# Substitutions in a minibinder against an archaeal PHP domain protein

The target was a PHP domain-containing protein from a Candidatus Bathyarchaeota archaeon, possibly a single domain of it. Its site spanned helices, strands and loops, mixing exposed hydrophobic side chains with many arginines and lysines.

Target sequence: MPLRIDLHVHTVHSVDSFITAKELAFFMKKRGLDGVAITDHDTVSGFREFRKKLDMLLIPGVEVSTGQGHVLGIGVERMVEAGLSFAETIDLIHDAGGLAIVAHPTAFFKGIPEERLDEGFDGMEVVNASAVPFHYSVRKNRMLAVKLDLPQTGGSDAHYGPEVGMGYSLVDADGEVDEVIGAIRRGAVKPFGRGIPWSTRVKRGFYNFKRLVGKL

Starting binder, 67 residues: QRELLVIALVDIVNVLISLVAGDDGVEVSADSDDDDAAAAASGSGEERKIRMRIMMELMKIKRALQQ

The predicted pose of the binder on its target:
Amino acid sequence: MPLRIDLHVHTVHSVDSFITAKELAFFMKKRGLDGVAITDHDTVSGFREFRKKLDMLLIPGVEVSTGQGHVLGIGVERMVEAGLSFAETIDLIHDAGGLAIVAHPTAFFKGIPEERLDEGFDGMEVVNASAVPFHYSVRKNRMLAVKLDLPQTGGSDAHYGPEVGMGYSLVDADGEVDEVIGAIRRGAVKPFGRGIPWSTRVKRGFYNFKRLVGKL
Amino acid sequence: QRELLVIALVDIVNVLISLVAGDDGVEVSADSDDDDAAAAASGSGEERKIRMRIMMELMKIKRALQQ
């Protein structure tokens, strides 16, 4: 049976996320996830904390900000310098023993040019449940991933507990981190998911509003 | 404070884009192209033009907020 893994999750270690360890565990069970990758913005501190609190399959990771877009480092347990080029970022992720997955590369009006994606990525995030418009994003990124012959991944880009697992990957691997990494590298991965419902986005917006006015 | 305001405003814009797109809740599989066809069949031609126009303006606002 393939593993059901959400490869793109933010925790309270990201400024824009509300997800605690308790919430992550709850929604992983609710969604039937076998695992998640913890991919906080430019830090591995979320993984380092959450592995001490949860007895679940957690894949170390980071979402790295680059000068050319975002890159998911999957299987990365150490810091990766932000603000570099794609090529430099890929090299650093590979030196850390991880996979470099270009995160949701197509924007509605302007995407990352194809020539900038021919840089040695190990995969492309085709399904991002948070992307809007959702189906347009999936269609464009799938076409691009096929053209570039890249493995296709799926994740939620969750910042609010109920979003966890709305995007995910089916990975043909045993429930060990190294086996999951190996399966993704060889393309034994398929993306799935649905767009985060607008009602869930409203609820998340309520929490963002509360945080904003609490600063006043 | 400005960062938190931008996050909150982008959330509002994303809610509006999601509503206008009307493509939430339908599961996409790795091998299916029929999801695009189902989404494209929604509404009349005139409604689709209006929806696209609103979508384009919302995406412009979103991009400006994130600059």
């Amino acid at each position: 049976m393939p593993l059901r893994i959400d490869l793109h999750v933010h925790t309270v270690h990201s400024v824009d996320s509300f997800i605690t360890a308790k919430e992550l565990a709850f929604f992983m069970k609710k969604r039937g996830l076998d695992g998640v990758a913890i991919t906080d913005h430019d830090t591995v501190s979320g993984f380092r904390e959450f592995r001490k609190k949860l007895d679940m399959l957690l894949i170390p990771g980071v979402e790295v900000s680059t000068g050319q877009g975002h890159v998911l480092g999957i299987g990365v347990e150490r810091m990766v310098e932000a603000g570099l080029s794609f090529a430099e970022t890929i090299d650093l992720i590979h030196d850390a023993g991880g996979l470099a997955i270009v995160a949701h590369p197509t924007a509605f009006f302007k995407g990352i040019p194809e020539e900038r994606l021919d840089e040695g990525f190990d995969g492309m995030e085709v399904v991002n449940a948070s992307a809007v418009p959702f189906h347009y994003s999936v269609r464009k990124n799938r076409m691009l991933a096929v053209k570039l012959d890249l493995p296709q991944t799926g994740g939620s880009d969750a910042h609010y507990g109920p979003e966890v697992g709305m995007g995910y990957s089916l990975v043909d691997a045993d429930g060990e981190v190294d086996e999951v990494i190996g399966a993704i590298r060889r393309g034994a991965v398929k993306p799935f998911g649905r767009g985060i419902p607008w009602s869930t986005r409203v609820k998340r917006g309520f929490y963002n509003f509360k945080r904003l006015v609490g600063k006043l | 404070q400005r960062e938190l305001l931008v996050i909150a405003l982008v959330d509002i814009v994303n809610v509006l884009i999601s509503l206008v797109a009307g493509d939430d809740g339908v599961e996409v599989s790795a091998d299916s192209d029929d999801d695009d066809a189902a989404a494209a069949a929604s509404g009349s031609g005139e409604e689709r033009k209006i929806r696209m126009r609103i979508m384009m303006e919302l995406m412009k606002i979103k991009r400006a907020l994130q600059q």

Every structure and binding outcome here was a prediction from a modeled interface, not a measurement.

The binder's first helix lay along the target from Trp198 to Leu212, and the following loop ran beside target residues Lys190 to Gly193. The second helix reached the target's Arg139, and the third its Phe108 and Phe109.

Each step altered the working design, meaning the best binder so far. Substituted residues always belong to the binder, and their contact partners to the target.

## Step 1: isoleucine 7 to leucine, alanine 30 to asparagine

Ile7, in the first helix, rested on the target's Asp16. Ala30, in the loop, touched Lys190 and Pro191 and made backbone hydrogen bonds to Arg142 and Pro191. Following these substitutions, the binder was predicted to bind less tightly.

Leu7 kept its contact, but Asn30 lost both hydrogen bonds, and binder Asp31 lost its salt bridge to Lys190. The loop may have fitted less well, though neither substitution was tried alone.

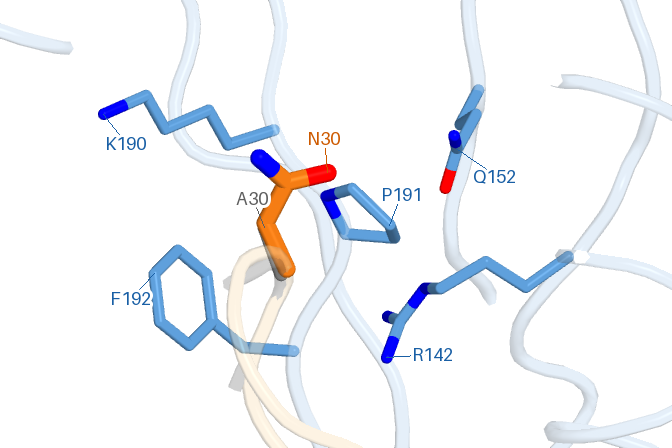
Alanine 30 (gray) to asparagine (orange), with target Arg142, Lys190 and Pro191 (blue). These views use one predicted model apiece and draw its polar contacts as dashes; some don't hold up in repeat predictions, and the text doesn't count them.

## Step 2: alanine 30 to proline

Ala30 again began beside the target's Lys190, bonded to Arg142 and Pro191. Modeling suggested that, with proline here, the binder gained affinity, and this became the working design.

Pro30 gave up both hydrogen bonds but touched Lys190, Pro191 and now Phe192, while binder Val28 reached Val127. Proline's ring restricts the backbone and probably held the loop in a suitable shape. The Asp31 salt bridge vanished here too, so it was apparently dispensable.

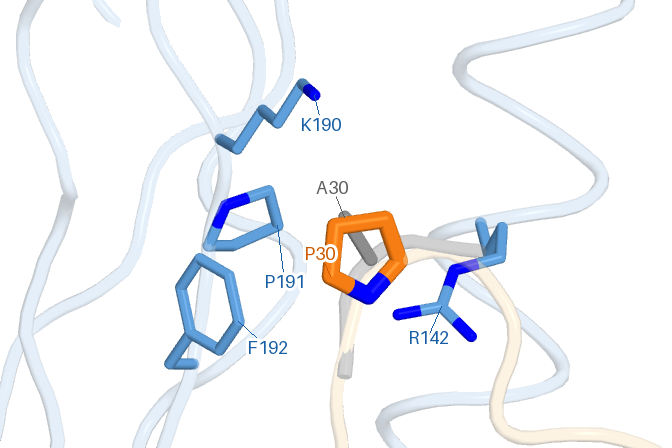
Alanine 30 to proline, with target Lys190, Pro191 and Phe192.

## Step 3: glutamine 1 to arginine, leucine 4 to glutamate, serine 18 to threonine

Gln1 grazed the target's Leu212 and Leu216, Leu4 lay against Arg211 and Lys215, and Ser18 against Trp198. If tested, this variant would be expected to come out behind the working design.

Arg1 remained peripheral, Glu4 formed a salt bridge with Lys215 but left Arg211, and Thr18 added a hydrogen bond to Arg201. Exposed polar bonds compete with water and may not have repaid the lost leucine packing.

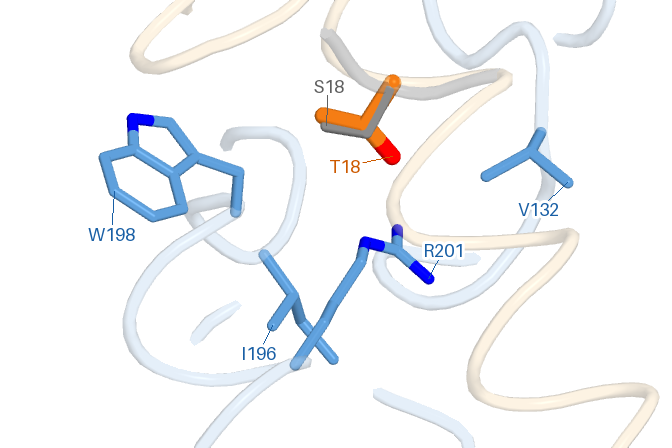
Serine 18 to threonine, with target Trp198 and Arg201.

## Step 4: leucine 19 to serine, glycine 25 to leucine, lysine 62 to glutamate

Leu19 leaned on the target's Trp198, while Gly25 only brushed Arg194, and Lys62 Val132. The predicted verdict was a greatly impaired binder.

Ser19 still met Trp198 and the Leu25 backbone bonded to Arg194, but binder Asp23 lost its hold on His135. Serine offers an aromatic ring little nonpolar surface, and replacing a flexible glycine may have shifted the loop.

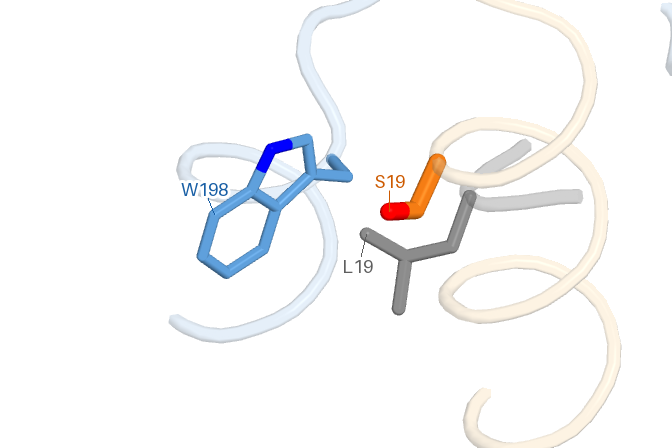
Leucine 19 to serine, with target Trp198.

## Step 5: aspartate 24 to phenylalanine, lysine 62 to tyrosine, glutamine 66 to glutamate

Asp24 sat on the target's Pro197 and hydrogen-bonded to the Trp198 backbone. Lys62 skimmed Val132, and Gln66 had no stable partner. In brief, the prediction was much worse.

The binder could not be placed reliably, so its new contacts were unknown. One possible cause was that a phenylalanine side chain cannot replace aspartate's hydrogen bond.

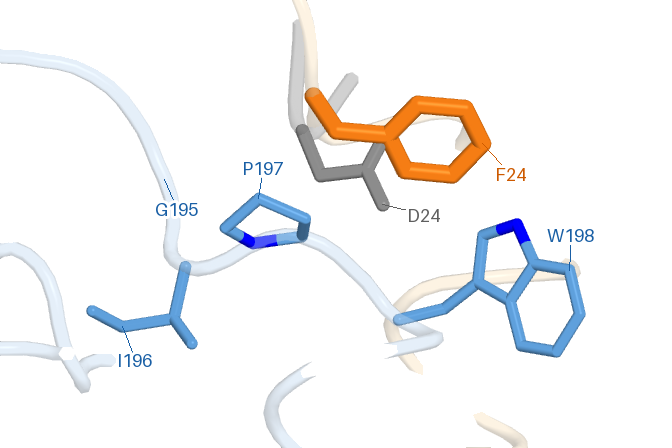
Aspartate 24 to phenylalanine, with target Pro197 and Trp198.

## Step 6: proline 30 to isoleucine

Pro30 lay across the target's Lys190, Pro191 and Phe192. Isoleucine was likely a setback, according to the model.

Ile30 touched Pro191 and Arg142 and recovered the backbone bond to the latter, but left Lys190 and Phe192. Proline's shape seemed to matter more than hydrophobic bulk.

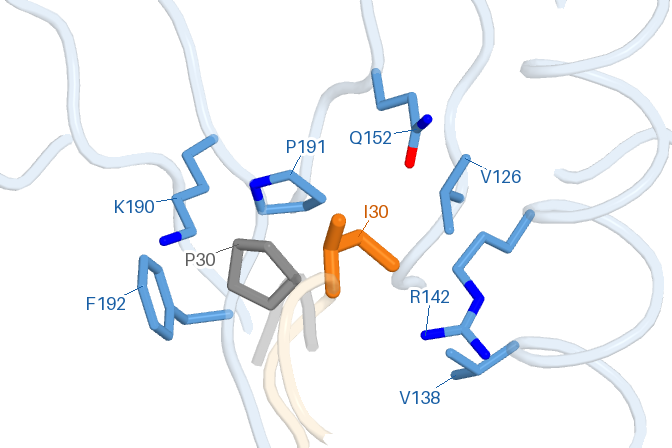
Proline 30 to isoleucine, with target Arg142, Pro191 and Phe192.

## Step 7: valine 15 to threonine, glutamate 27 to isoleucine

The binder's Val15 touched the target's Arg201 and Val202, and Glu27 formed a salt bridge with Arg194. Following both substitutions, the binder was predicted to bind about as tightly as the working design, which stayed unchanged.

Thr15, similar to valine in shape, kept only Arg201, and Ile27 hardly reached the target. Neither the salt bridge nor the Val202 contact appeared essential.

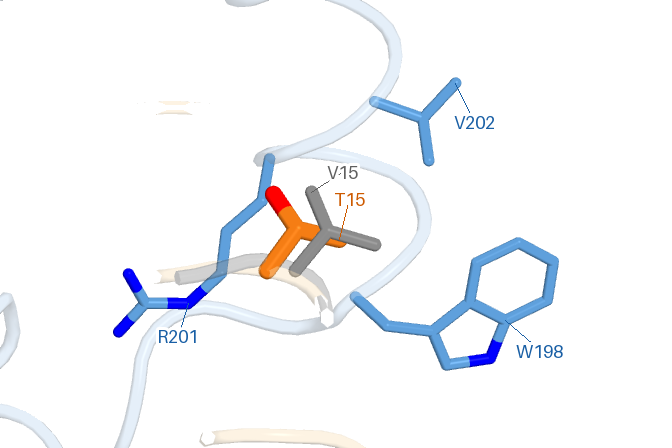
Valine 15 to threonine, with target Arg201 and Val202.

## Step 8: glutamate 3 to histidine, asparagine 14 to lysine, lysine 62 to asparagine

Glu3 rested on the target's Val15, and Asn14 on Val132, which Lys62 grazed. In a test, this variant would be expected to trail the working design.

His3 kept only a faint contact, Lys14 stayed on Val132, and Asn62 had no partner. Binder Asp23 also lost a bond to His135. Removing an acid and adding a lysine on the first helix may have suited this basic site poorly.

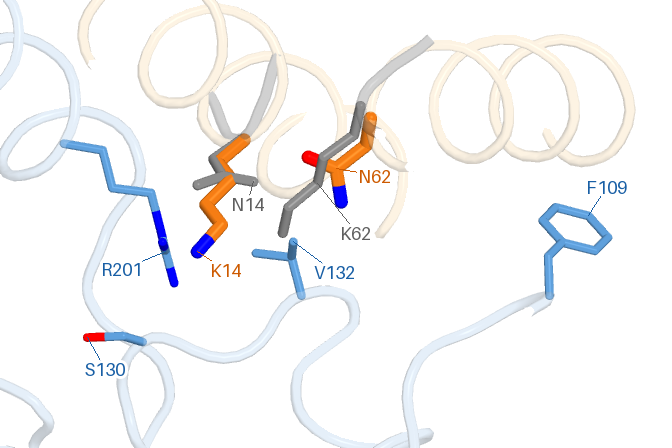
Asparagine 14 to lysine and lysine 62 to asparagine, with target Phe109, Val132 and Arg201.

## Step 9: leucine 4 to phenylalanine, serine 29 to proline

Leu4 touched the target's Arg211 and Lys215. Ser29 touched Phe192 and bonded through its backbone to Arg142. The computed verdict was an impaired binder.

Phe4 exchanged Lys215 for the target's Val15 and Leu212, while Pro29 kept the bond but left Phe192. Either the bulkier ring or the newly constrained backbone could have been responsible.

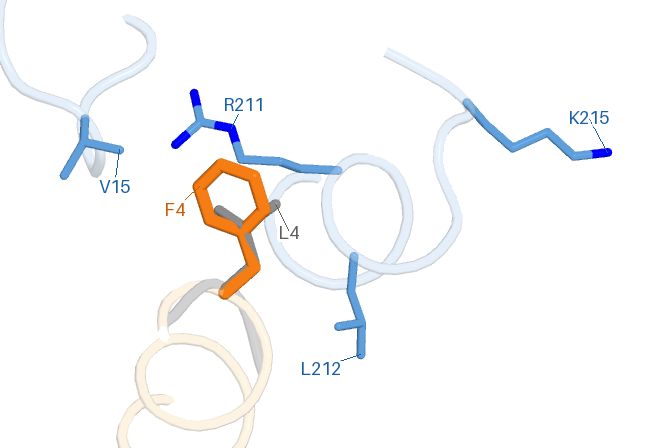
Leucine 4 to phenylalanine, with target Val15, Arg211, Leu212 and Lys215.

## Step 10: leucine 4 to isoleucine, isoleucine 17 to arginine, leucine 19 to alanine

Along the first helix, Leu4 met the target's Arg211 and Lys215, Ile17 met Val132 and Pro133, and Leu19 met Trp198. Summed up, predicted binding was far worse.

Ile4 traded Arg211 for Leu212, Arg17 bonded to the Val132 backbone but left Pro133, and Ala19 scarcely reached Trp198. Placing a charge on one hydrophobic patch while uncovering another probably contributed.

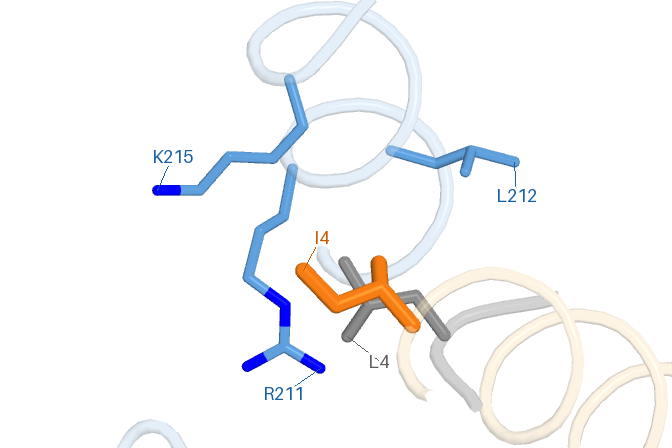
Leucine 4 to isoleucine, with target Arg211, Leu212 and Lys215.

## Step 11: leucine 4 to methionine, proline 30 to glycine

Leu4 lay on the target's Arg211 and Lys215, and Pro30 on the strand from Lys190 to Phe192. The pair was predicted to be a setback.

Met4 kept both partners. Gly30 made backbone bonds to Arg142 and Pro191 but lost proline's packing, again suggesting that a firm fit counted for more here than hydrogen bonds.

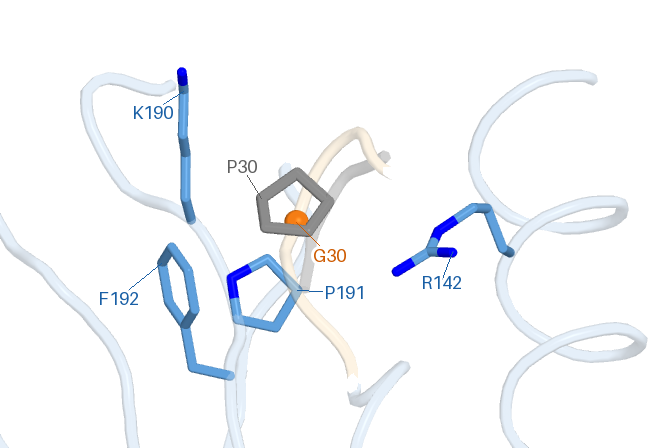
Proline 30 to glycine, with target Arg142 and Pro191.

## Step 12: alanine 37 to methionine, methionine 59 to serine

Ala37, in the second helix, had no lasting contact, while Met59, in the third, covered the target's Phe108 and Phe109. Following these substitutions, the binder was predicted to bind more tightly, and both were carried forward.

Met37 reached His135 and Arg139. Ser59 only skimmed the phenylalanines, but binder Met56 regained Phe109, and Ala21 met Pro133. The longer side chain at position 37 plausibly added interface while Met56 compensated near position 59.

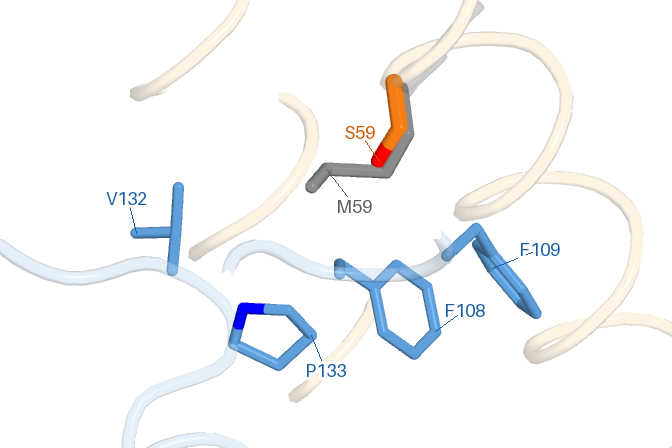
Methionine 59 to serine, with target Phe108 and Phe109.

## Step 13: isoleucine 7 to valine, methionine 55 to phenylalanine

Ile7 touched the target's Asp16, and Met55 its Phe108 and Pro133. Modeling suggested that the binder lost affinity.

Both replacements kept those partners, and Phe55 added Phe109. The contacts did not explain the loss.

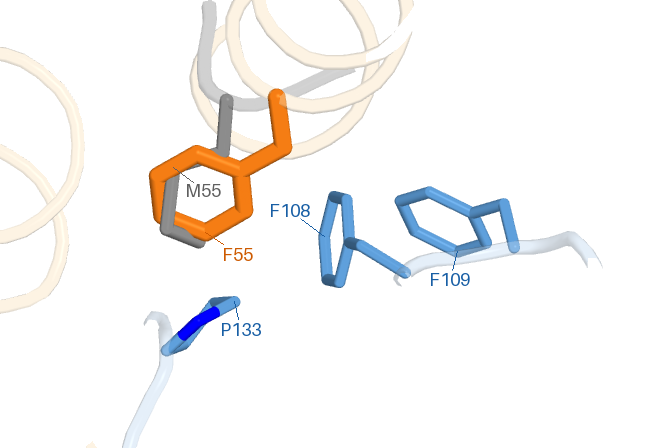
Methionine 55 to phenylalanine, with target Phe108, Phe109 and Pro133.

## Step 14: aspartate 11 to tryptophan, methionine 37 to histidine

Asp11 formed a salt bridge with the target's Arg204 and bonded to the Gly205 backbone. Met37 lay on His135 and Arg139. If tested, this variant would be expected to fall far behind the working design.

Trp11 found new contacts between Arg201 and Phe206 but lost the salt bridge, and binder Leu4, Leu5 and Ile7 each lost a partner, suggesting that its bulk displaced the helix. His37 also let go of the target.

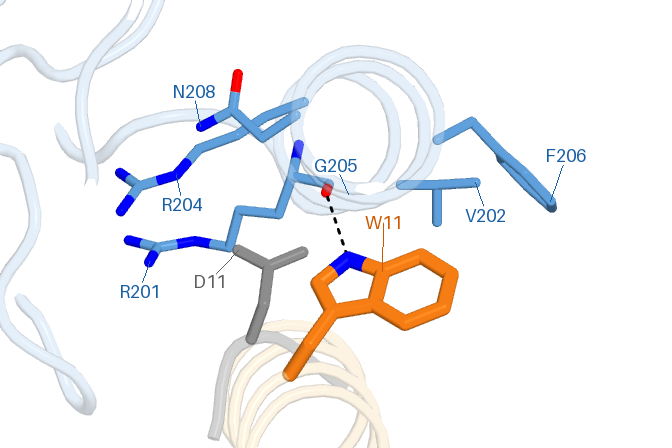
Aspartate 11 to tryptophan, with target Arg204, Gly205 and Phe206.

## Step 15: valine 15 to threonine, aspartate 34 to glutamate

The binder's Val15 touched the target's Arg201 and Val202, and Asp34 touched Arg139. The predicted verdict was a roughly equivalent binder, and neither substitution was kept.

Thr15 again released Val202, and Glu34 stayed on Arg139. Conserving shape at one position and charge at the other was apparently enough.

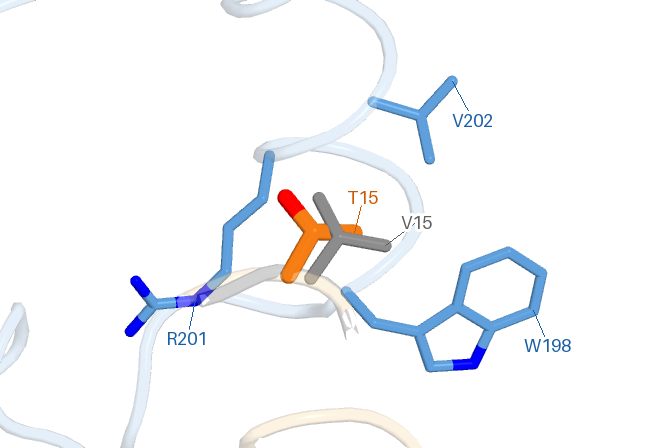
Valine 15 to threonine, with target Trp198, Arg201 and Val202.

## Step 16: aspartate 33 to threonine, alanine 38 to isoleucine, methionine 52 to phenylalanine

Asp33 and Ala38 had no consistent partners, while Met52 touched the target's Phe108 and Phe109. In a word, predicted binding was better, and all three joined the working design.

Thr33 brushed Arg142, Ile38 settled on Arg139, and Phe52 kept Phe108 alone. Binder Ser59 gained Phe108, and Arg63 bonded to the Lys110 backbone. Isoleucine may have exploited arginine's nonpolar stem, but the credit could not be divided.

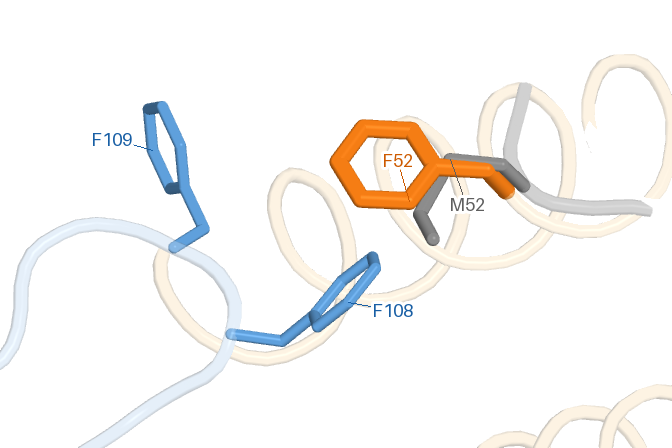
Methionine 52 to phenylalanine, with target Phe108 and Phe109.

## Step 17: valine 15 to isoleucine, aspartate 23 to glutamate, arginine 63 to histidine

The binder's Val15 met the target's Arg201 and Val202, and Asp23 bonded to the backbones of Phe134 and His135. Arg63 touched Phe109 and bonded to Lys110. The model indicated a likely wash, so the working design stood.

Ile15 and Glu23 preserved those interactions, while His63 kept its packing without the hydrogen bond. Either acid seemed able to serve at position 23.

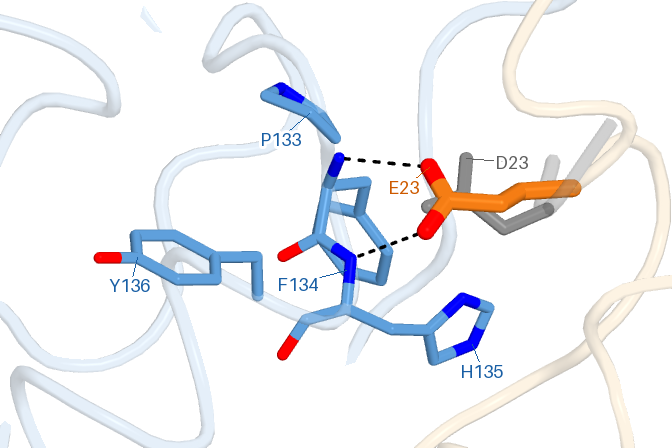
Aspartate 23 to glutamate, with target Pro133, Phe134 and His135.

## Step 18: leucine 4 to isoleucine, alanine 21 to valine, methionine 37 to serine

Leu4 touched the target's Arg211 and Lys215, Ala21 touched Pro133, and Met37 spanned His135, Val138 and Arg139. Following these substitutions, the binder was predicted to bind far less tightly.

Ile4 again traded Arg211 for Leu212, Val21 stayed on Pro133, and Ser37 retained only His135. Binder Ile38 lost Arg139, and Asp23 lost Phe134. Reduced packing by the second helix was probably part of the cause.

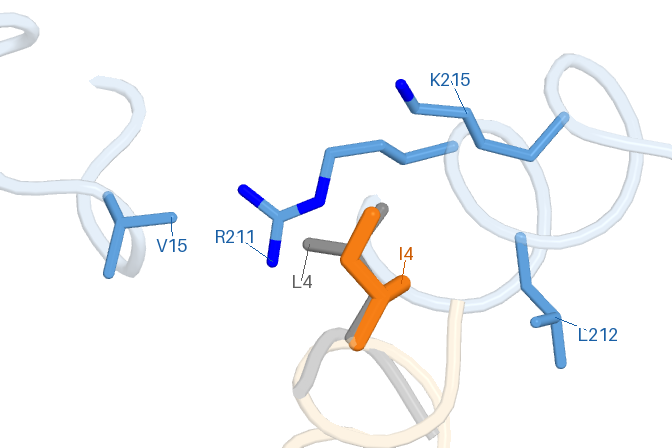
Leucine 4 to isoleucine, with target Val15, Arg211, Leu212 and Lys215.

## The final design

The best design came from step 16 and was predicted to bind far better than the start. It carried alanine 30 to proline, aspartate 33 to threonine, alanine 37 to methionine, alanine 38 to isoleucine, methionine 52 to phenylalanine and methionine 59 to serine, and its interface was modeled with confidence.

Final sequence: QRELLVIALVDIVNVLISLVAGDDGVEVSPDSTDDDMIAAASGSGEERKIRFRIMMELSKIKRALQQ

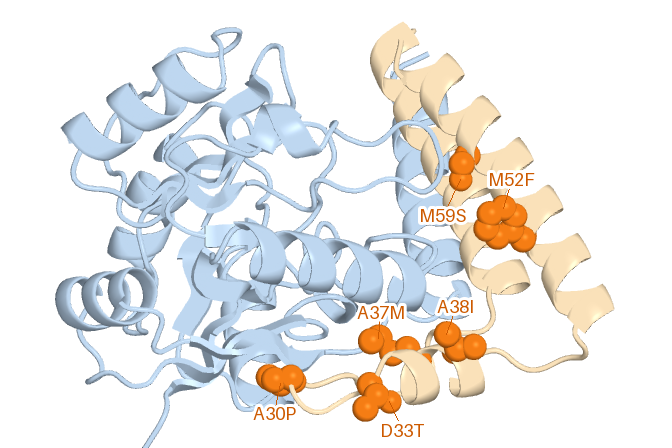
The final complex, with the target pale blue, the binder pale orange and the substituted side chains as orange spheres.

## What this target wants from a binder

The predictions favored proline at binder position 30, against the target's strand from Lys190 to Phe192. Only this position was varied alone, so the other preferences were less certain.

On the first helix, they favored hydrophobic Leu4, Ile17 and Leu19, with Asp11 facing the target's Arg204. In the loop, they favored acids at positions 23 and 24, bonded to the target's backbone. The preferred second helix brought larger nonpolar side chains, Met37 and Ile38, to the target's surface around Arg139. The third covered the target's Phe108 and Phe109 with Phe52, Met55 and Met56. Binder positions 15, 27, 34 and 63 tolerated the substitutions tried.

The predictions disfavored variants with small residues at binder positions 19 or 37, bulky aromatics in place of Asp11 or Asp24, or positive charges at positions 14 or 17. Extra hydrogen bonds or salt bridges generally did not make up for lost packing.